# Mutating an antibody Fv against Arabidopsis cryptochrome-1

The surface covered by the antibody lay on the photolyase/cryptochrome alpha/beta domain of *Arabidopsis thaliana* cryptochrome-1. Two helical segments and their neighbouring loops and strands presented hydrophobic side chains, exposed backbone and a few charges.

Target sequence: GCSIVWFRRDLRVEDNPALAAAVRAGPVIALFVWAPEEEGHYHPGRVSRWWLKNSLAQLDSSLRSLGTCLITKRSTDSVASLLDVVKSTGASQIFFNHLYDPLSLVRDHRAKDVLTAQGIAVRSFNADLL

Starting Fv: VH: EVQLVQSGAEVKKPGASVKVSCKASGYNIKRYRLHWVRQAPGQGLEWIGGILPILGVIKYRRKFQGRVTMTADTSTSTVYMELSSLRSEDTAVYYCTRPLQLFYPRSSGYWGQGTLVTVSS VL: DVQVTQSPSSLSASVGDRVTITCRSSQSIPDIEGLISLSWYLHKPGKAPQLLIYGASNRLSGVPDRFSGSGSGTDFTLTISSLQPEDFATYYCLQTTILSLTFGQGTKVEIK

Co-folded model of the target and the binder:
């Protein structure tokens, strides 16, 4: 099967342990889920959304030069979106770089629980080397 | 223009090592995959390994694991492949290649001219 | 590890013949935004391999329309509708990931 790389705040190819591991493992599906409602009760402003759009476009361009592309999804539930992508692609693994804030920790713990219950390997990586 | 220029032919004895270079021009080797492929006389194309410097990753075909080392020197735009413990069946033409991206390729990809390595006693 | 098996290993044909070469992958090759990382190459001795078909079915610009590719999942086919003298060569299917290339063993197309 293939591996999903779940991009969150690490919208780059360089110095990306999760991407590196996925590339070694085989076919790579790069996924970003736009779920601003998961960031609490504050939505990003126009400048923040402009920055995100530009960052996603640059990431997609970089991924295409590597031989894959960025899949983006708009959702209110990132974990549900991951499951949908697993189902549609047959992915066997999900890789991401660890986030340390409380909301992300809760979401990532739920993602691990839900996905491992479906037989999907979930691996997180420490990107502190930046 | 992208070009891949390889080092010249080599004659080696069994048990020796060979190091083949691939000098790239016309692009930044840090950002693109580069692979080594060989063709022994009368045989098909055989992948040896690939390197992607921007991620610091290298992958070797299992058959060559332990005998092959690939390195990239971004300051000289050169990728190296070293094959050790040579055997007569390692006699082949060795190619470096930058494969096409999957989306909207414009050509057959970029291939070095090949380096003949002959292993004989 | 993905394995790719190509059939036949060789064939003899005459100019004008229809030629079909098949490629089977040991694992399903995923479809990413309509692109399947399986390609077909033509290779002649002393020359670099030439890309014919990418994404399983897309002809590279400049490749004659007598060449066509089809398939998905594990089974793929290259067809040459009317063989020409310049088409006598060895054909490879190639499955790629970011860091690996998996060649089929090749199909040598020879003049009858």
């Amino acid at each position: 099967g293939c591996s999903i790389v779940w991009f969150r705040r690490d919208l780059r190819v360089e110095d990306n342990p999760a991407l590196a591991a996925a590339v070694r493992a085989g076919p790579v599906i790069a996924l970003f889920v736009w779920a601003p409602e998961e960031e609490g009760h504050y939505h990003p402003g126009r400048v923040s959304r402009w920055w995100l759009k530009n960052s996603l476009a640059q990431l997609d361009s970089s991924l295409r030069s590597l031989g894959t592309c960025l899949i983006t999804k708009r959702s209110t539930d990132s974990v549900a979106s991951l499951l949908d992508v697993v189902k549609s692609t047959g992915a066997s693994q999900i890789f991401f770089n660890h986030l340390y804030d409380p909301l992300s920790l809760v979401r990532d713990h739920r993602a691990k629980d839900v996905l491992t219950a479906q037989g999907i390997a979930v691996r997180s990586f420490n990107a502190d080397l930046l | 223009e992208v070009q891949l220029v390889q080092s010249g032919a080599e004659v080696k004895k069994p048990g020796a090592s060979v190091k083949v270079s691939c000098k790239a021009s016309g692009y930044n080797i840090k950002r693109y995959r580069l692979h080594w492929v060989r063709q022994a006389p009368g045989q098909g194309l055989e992948w040896i390994g690939g390197i992607l410097p921007i991620l610091g990753v290298i992958k070797y075909r299992r058959k060559f694991q332990g005998r092959v080392t690939m390195t990239a020197d971004t300051s000289t735009s050169t990728v190296y492949m070293e094959l050790s413990s040579l055997r007569s069946e390692d006699t082949a033409v060795y190619y470096c290649t930058r494969p096409l991206q999957l989306f909207y390729p414009r050509s057959s990809g970029y291939w070095g001219q090949g380096t003949l390595v002959t292993v004989s006693s | 590890d993905v394995q790719v098996t190509q059939s036949p290993s060789s064939l003899s044909a005459s100019v004008g013949d229809r030629v079909t070469i098949t490629c089977r992958s040991s694992q399903s090759i995923p479809d990413i935004e309509g692109l399947i990382s399986l390609s077909w190459y033509l290779h002649k001795p002393g020359k670099a391999p030439q890309l014919l078909i990418y994404g399983a079915s897309n002809r590279l610009s400049g490749v004659p329309d007598r060449f066509s590719g089809s398939g998905s999942g594990t089974d793929f086919t290259l067809t040459i509708s009317s063989l020409q003298p310049e088409d006598f060569a060895t054909y490879y299917c190639l499955q790629t990931t970011i860091l690996s290339l998996t060649f089929g063993q090749g199909t040598k197309v020879e003049i009858k």

All structures and changes in binding described here were computed, not measured. Antibody residues are marked HC (heavy chain) or LC (light chain) and numbered sequentially along each chain; unmarked residues belong to the target.

Initially, CDR-H2 covered Val13, Leu19 and Ala20, CDR-H3 lay against Arg64, Gly67 and Cys69, and CDR-L3 bridged Val23 and Leu66. Each round mutated the template, meaning the best design so far.

## Round 1: HC K30R+Q101Y+L102N

Predicted affinity decreased. HC Arg30 preserved the lysine's salt bridge to Glu14, and HC Tyr101 took over the packing on Gly67 that HC Asn102 gave up. Losing the leucine's nonpolar surface may have cost more than the tyrosine supplied.

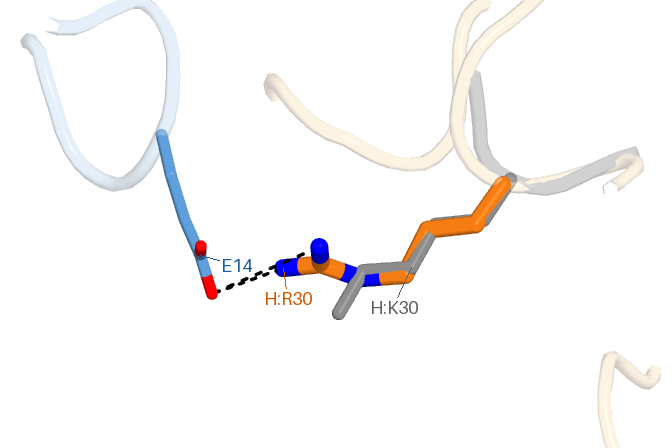
HC K30R beside Glu14, with the old side chain gray, the new one orange and the target blue. Here and below, any dashes link polar atoms that lie close in one sampled model; the text goes by what most predictions agree on, which may be fewer bonds.

## Round 2: HC R33Y+F103Q, LC I98W

This variant came out far behind in the prediction and could not be placed reliably. In the template, LC Ile98 sat among Val23, Val28, Leu66 and Thr68, where tryptophan may have been too bulky. However, the residues holding the Leu66 backbone (HC Arg33) and covering Arg64 and Cys69 (HC Phe103) had also changed.

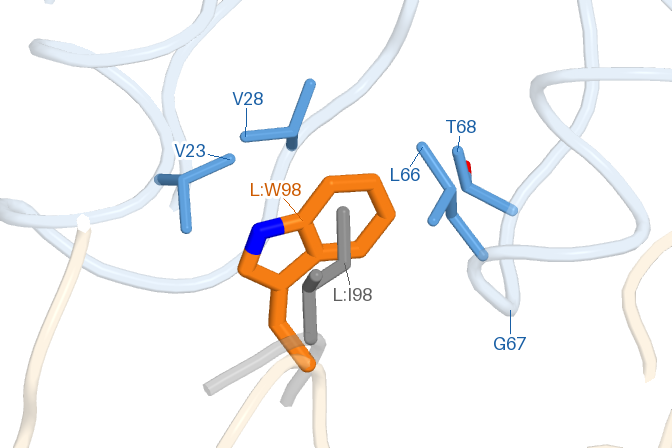
LC I98W with Val23, Val28, Leu66 and Thr68.

## Round 3: HC Y32T+L55S, LC L99I

Predicted affinity fell sharply, and the binding geometry became uncertain. HC Leu55 had covered Val13, Leu19 and Ala20, a hydrophobic patch that probably suited serine poorly. Changes to HC Tyr32 near Ser65 and LC Leu99 on Val23 could also have contributed.

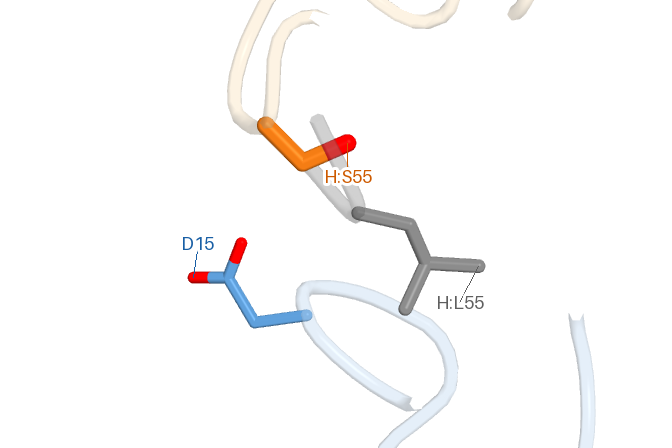
HC L55S near Asp15, with the old binder superimposed on the new pose.

## Round 4: HC K30N+I54V+F103L

These mutations lowered predicted affinity. Each shorter side chain gave something up: HC Asn30 the Glu14 salt bridge, HC Val54 the contact with Val13, and HC Leu103 that with Arg64. HC Arg31 paired with Glu14 instead, apparently without compensating fully.

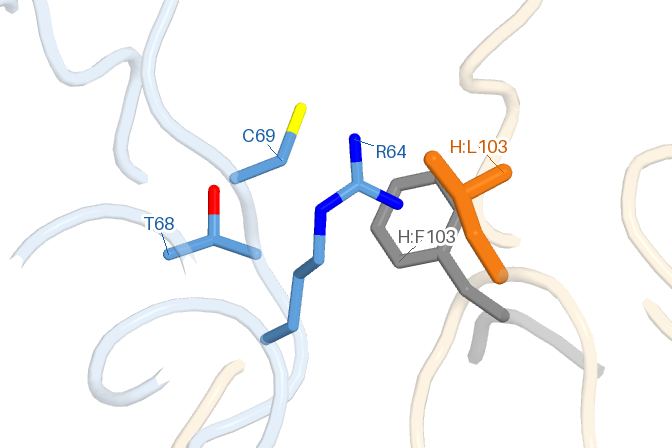
HC F103L with Arg64, Thr68 and Cys69.

## Round 5: HC R31K, LC E33K+S37Y

The variant came out slightly ahead in the prediction and became the template. Whereas LC Glu33 had only grazed Cys69 and Ile71, lysine lay against both and hydrogen-bonded to the Leu70 backbone, despite the like charge of nearby Arg64. LC Tyr37 reached the Gly67 backbone, which serine had not, while HC Lys31 stayed peripheral. The new hydrogen bonds plausibly outweighed packing lost at Leu66 and Gly67.

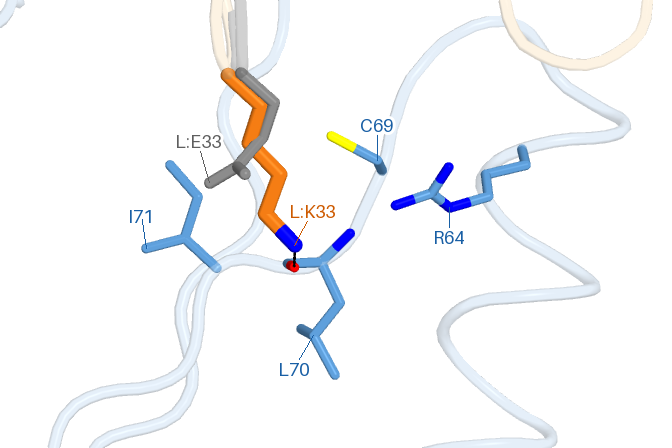
LC E33K with Arg64, Cys69, Leu70 and Ile71.

## Round 6: HC F103Y, LC P30L+N58T

Predicted affinity decreased. LC Leu30 extended the proline's contact with Pro27 to Cys2 and Ile29, HC Tyr103 shifted from Arg64 towards Gly67, and LC Thr58 remained off the interface. The loss of the HC Lys30 salt bridge to Glu14 may have offset the added packing.

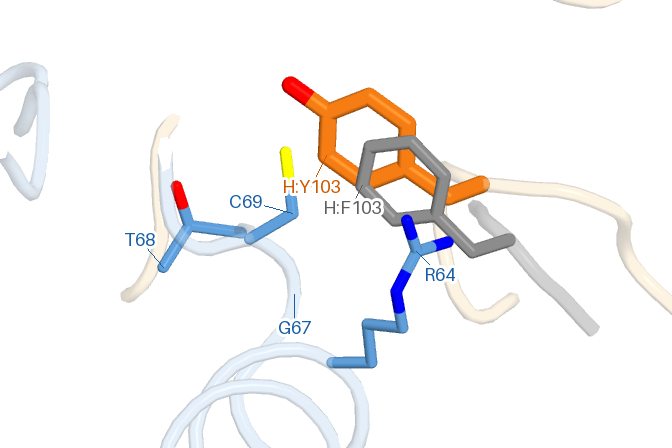
HC F103Y with Arg64, Gly67, Thr68 and Cys69.

## Round 7: HC P53L+F103Y, LC P30L

This combination also finished behind in the prediction. HC Leu53 made no lasting contact, HC Tyr103 lost Arg64, and LC Leu30 left Pro27. LC Lys33 and LC Tyr37 lost their hydrogen bonds to the target backbone, perhaps because replacing both prolines altered how the loops sat.

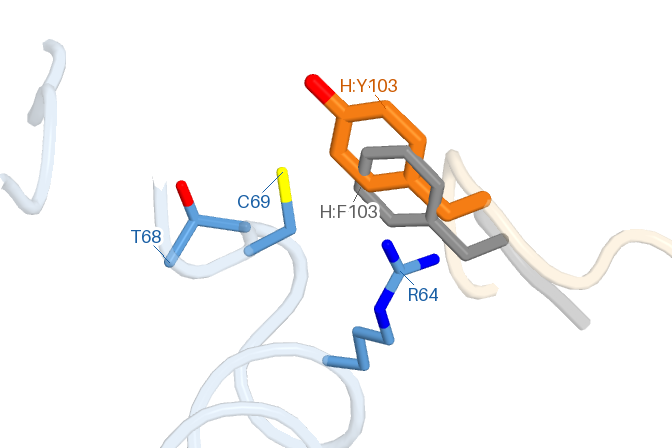
HC F103Y beside Arg64, Thr68 and Cys69.

## Round 8: HC G56D+F103L, LC Y37S

Predicted affinity was essentially unchanged, so the template stayed. Reverting to LC Ser37 removed the hydrogen bond to Gly67, HC Leu103 traded Thr68 and Cys69 for Ser61, and HC Asp56 merely brushed Arg24. HC Leu102 may have compensated by resting on Gly67 and forming a backbone hydrogen bond with Arg64.

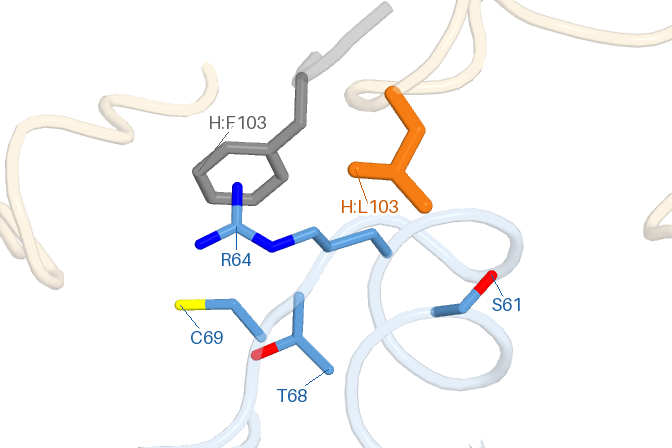
HC F103L with Ser61, Arg64, Thr68 and Cys69.

## Round 9: HC F103Y+Y104D, LC L60A

A slight increase in predicted affinity made this the new template. HC Tyr103 kept the phenylalanine's packing on Arg64, Thr68 and Cys69 and added a hydrogen bond from its backbone to Arg64. HC Asp104 gave up the tyrosine's contact with Arg64, and LC Ala60 lay outside the interface. Since HC F103Y had appeared in losing variants, any benefit probably depended on its surroundings.

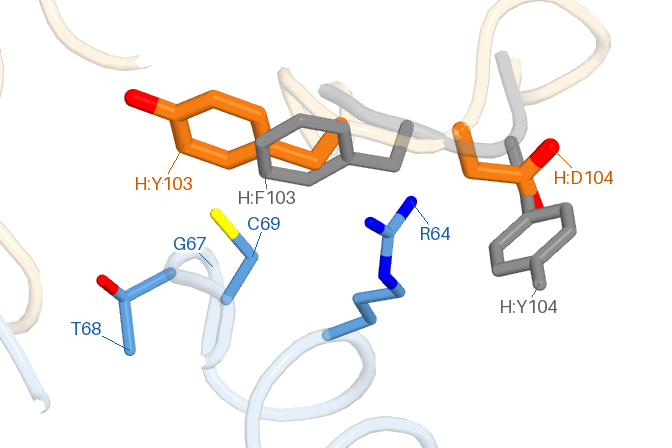
HC F103Y+Y104D with Arg64, Gly67, Thr68 and Cys69.

## Round 10: LC P30L

On its own, this mutation probably decreased predicted affinity, and it was not kept. Leucine touched Ile29 where proline had touched Cys2. Across the interface, HC Tyr103 lost its hydrogen bond to Arg64 and its packing on Thr68, suggesting an indirect cost.

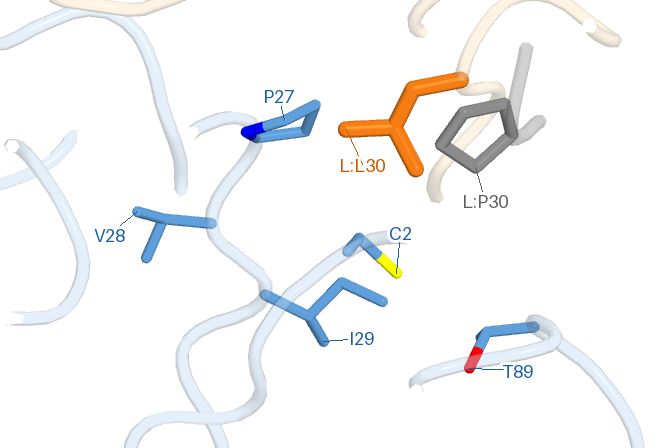
LC P30L with Cys2, Pro27 and Ile29.

## Round 11: HC R33M, LC I32V+Y37Q

The prediction put this variant behind the template. HC Met33 rested on Leu66 but could not donate the arginine's hydrogen bond, and the shorter LC Val32 lost Ile29. LC Gln37 preserved the bond to Gly67, making the other mutations likelier causes.

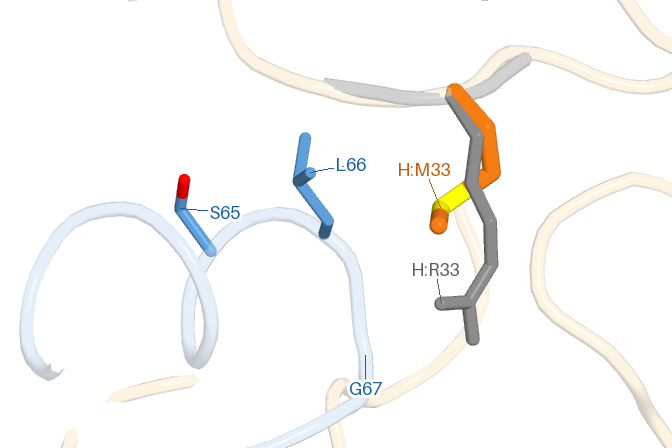
HC R33M with Ser65, Leu66 and Gly67.

## Round 12: HC K31V+Y32L, LC K33D

A large decrease in predicted affinity followed. HC Val31 gained packing on Ser62, Ser65 and Leu66, but HC Leu32 lost the tyrosine's contact with Ser65. LC Asp33 removed the like charge near Arg64 yet reached neither Cys69 nor the Leu70 backbone. Lysine's length and hydrogen-bond donor may therefore have mattered more than charge matching.

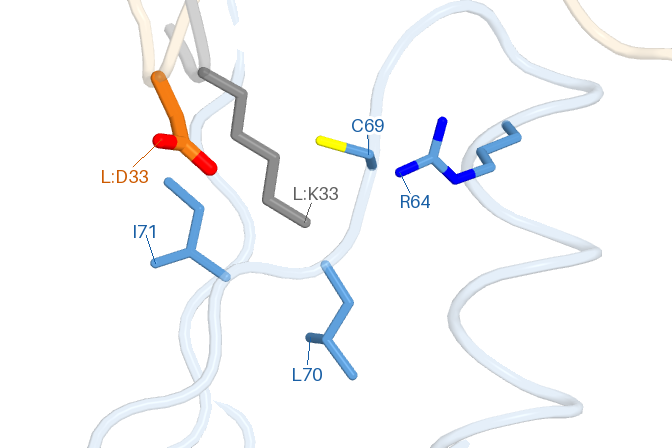
LC K33D with Arg64, Cys69, Leu70 and Ile71.

## Round 13: HC R33A+Q101P, LC T97N

The variant drew about level in the prediction and was not adopted. HC Ala33 and HC Pro101 lost hydrogen bonds to the Leu66 and Gly67 backbones, while LC Asn97 kept Pro27 but not Gly26. New bonds from HC Gly56 to Arg24 and from the HC Tyr103 side chain to Arg64 may have compensated. HC Arg33 thus appeared dispensable in this setting.

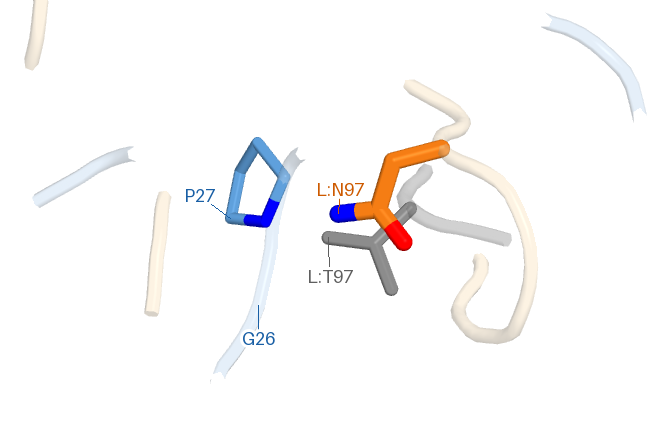
LC T97N with Gly26 and Pro27.

## Round 14: HC K31S+Y32T, LC K33I

Predicted affinity decreased steeply, although HC Ser31 and HC Thr32 both hydrogen-bonded to Ser65. LC Ile33 retained the packing on Cys69 and Ile71 but could not bond to Leu70. As in round 12, the HC Tyr32 ring and the LC Lys33 amine disappeared together, so either could have been responsible.

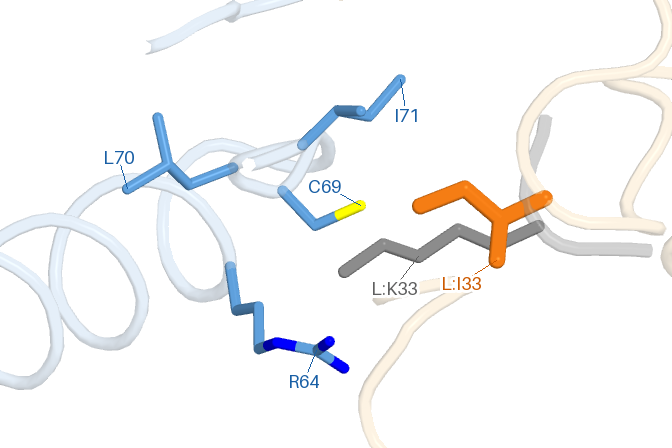
LC K33I with Arg64, Cys69, Leu70 and Ile71.

## Round 15: HC R33K, LC Q27L+L99Q

This set came out far behind in the prediction. HC Lys33 and LC Leu27 lost hydrogen bonds to the backbones of Leu66 and Gly1, respectively, and polar LC Gln99 left Val23 for Gly26. Because round 13 had tolerated removing HC Arg33, the lost hydrophobic contact at Val23 was a plausible contributor.

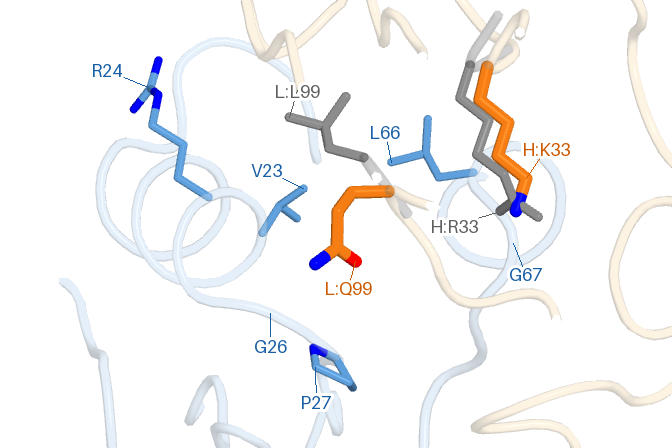
LC L99Q and HC R33K with Val23, Gly26, Leu66 and Gly67.

## Round 16: HC K30H+I54L+L55A

Predicted affinity declined. HC His30 replaced the Glu14 salt bridge with a hydrogen bond, and HC Ala55 lacked the leucine's reach to Leu19, Ala20 and Val23. HC Leu54 added a contact with Leu66, seemingly too little to balance these losses.

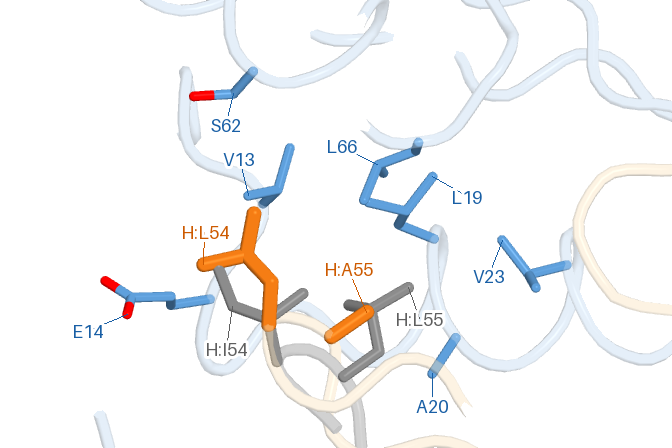
HC I54L+L55A with Val13, Glu14, Leu19, Ala20, Val23 and Leu66.

## Round 17: HC S108G, LC P30L+D31S

Predicted affinity increased, and all three mutations entered the template. LC Leu30 spanned Cys2, Pro27 and Ile29, where proline had met only Cys2. Neither of the other positions held the target before or after. As LC P30L alone had probably been unfavourable, LC Ser31 or HC Gly108 may have helped through loop conformation.

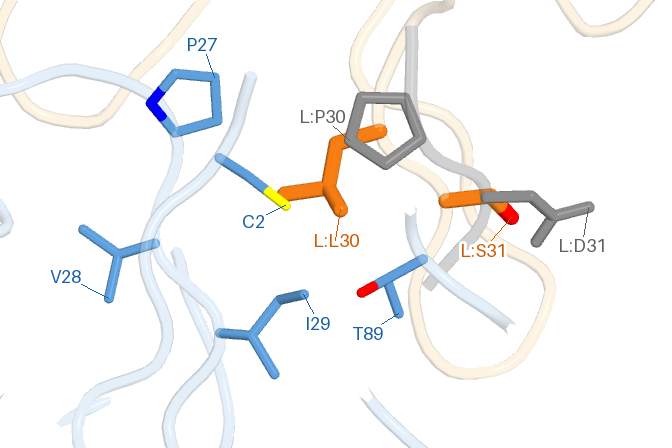
LC P30L+D31S with Cys2, Pro27 and Ile29.

## Round 18: HC I54T+V57D+Q101H

The variant fell far behind in the prediction, with no dependable placement on the target. HC Ile54 had lain against Glu14 and HC Val57 against Ala20 and Arg24, whereas HC Gln101 had made only glancing contact. Making CDR-H2 more polar, particularly with a carboxylate against Ala20, probably carried a desolvation cost.

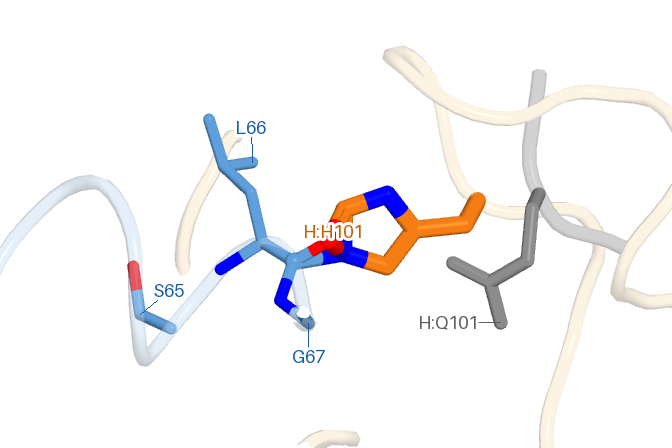
HC Q101H near Ser65, Leu66 and Gly67, with the old binder superimposed on the new pose.

## Round 19: HC I58T

This mutation slightly increased predicted affinity and was retained. Threonine made the same backbone hydrogen bond to Arg24 as isoleucine, so its own contacts did not explain the gain. Elsewhere, HC Leu55 regained Val13 and LC Ile98 regained Leu66, while LC Leu30 lost Cys2.

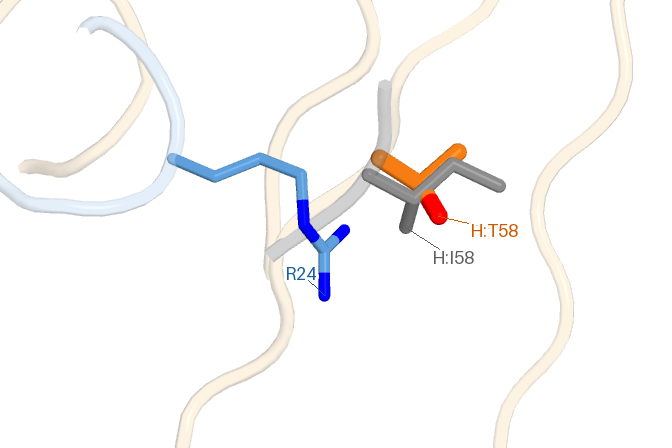
HC I58T beside Arg24.

## The final design and the target's preferences

The best design carried HC R31K+I58T+F103Y+Y104D+S108G and LC P30L+D31S+E33K+S37Y+L60A, and came out far ahead of the starting Fv in the prediction.

Final Fv: VH: EVQLVQSGAEVKKPGASVKVSCKASGYNIKKYRLHWVRQAPGQGLEWIGGILPILGVTKYRRKFQGRVTMTADTSTSTVYMELSSLRSEDTAVYYCTRPLQLYDPRSGGYWGQGTLVTVSS VL: DVQVTQSPSSLSASVGDRVTITCRSSQSILSIKGLIYLSWYLHKPGKAPQLLIYGASNRASGVPDRFSGSGSGTDFTLTISSLQPEDFATYYCLQTTILSLTFGQGTKVEIK

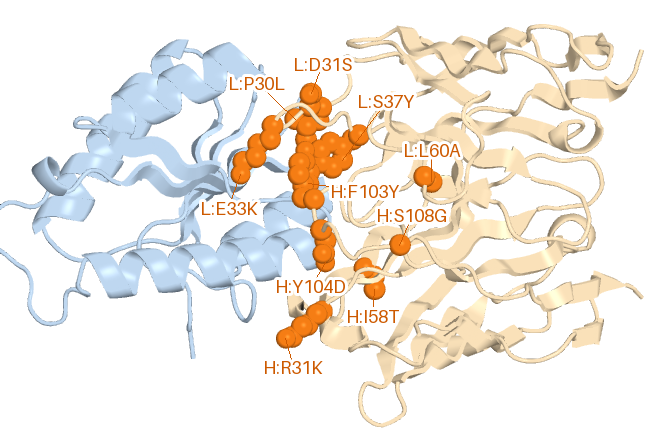
The final complex, with the target pale blue, the binder pale orange and side chains that differ from the start as orange spheres.

Most mutations were tested in groups, so individual preferences remained inferences. The predictions favoured an aliphatic core: HC Ile54, HC Leu55 and HC Val57 over Val13, Leu19 and Ala20, with LC Ile98 and LC Leu99 around Val23. Around this core they favoured HC Lys30 opposite Glu14, the HC Tyr32 ring on Ser65, and long hydrogen-bond donors, LC Lys33 and the more replaceable LC Tyr37, reaching the Leu70 and Gly67 backbones.

HC Tyr103 on Arg64 and Cys69, and LC Leu30 on Pro27 and Ile29, were favoured only with suitable accompanying mutations. The predictions argued against shrinking the core residues or making them polar, enlarging LC Ile98 to tryptophan, or replacing HC Tyr32 and LC Lys33 together, even when doing so relieved the like charge beside Arg64.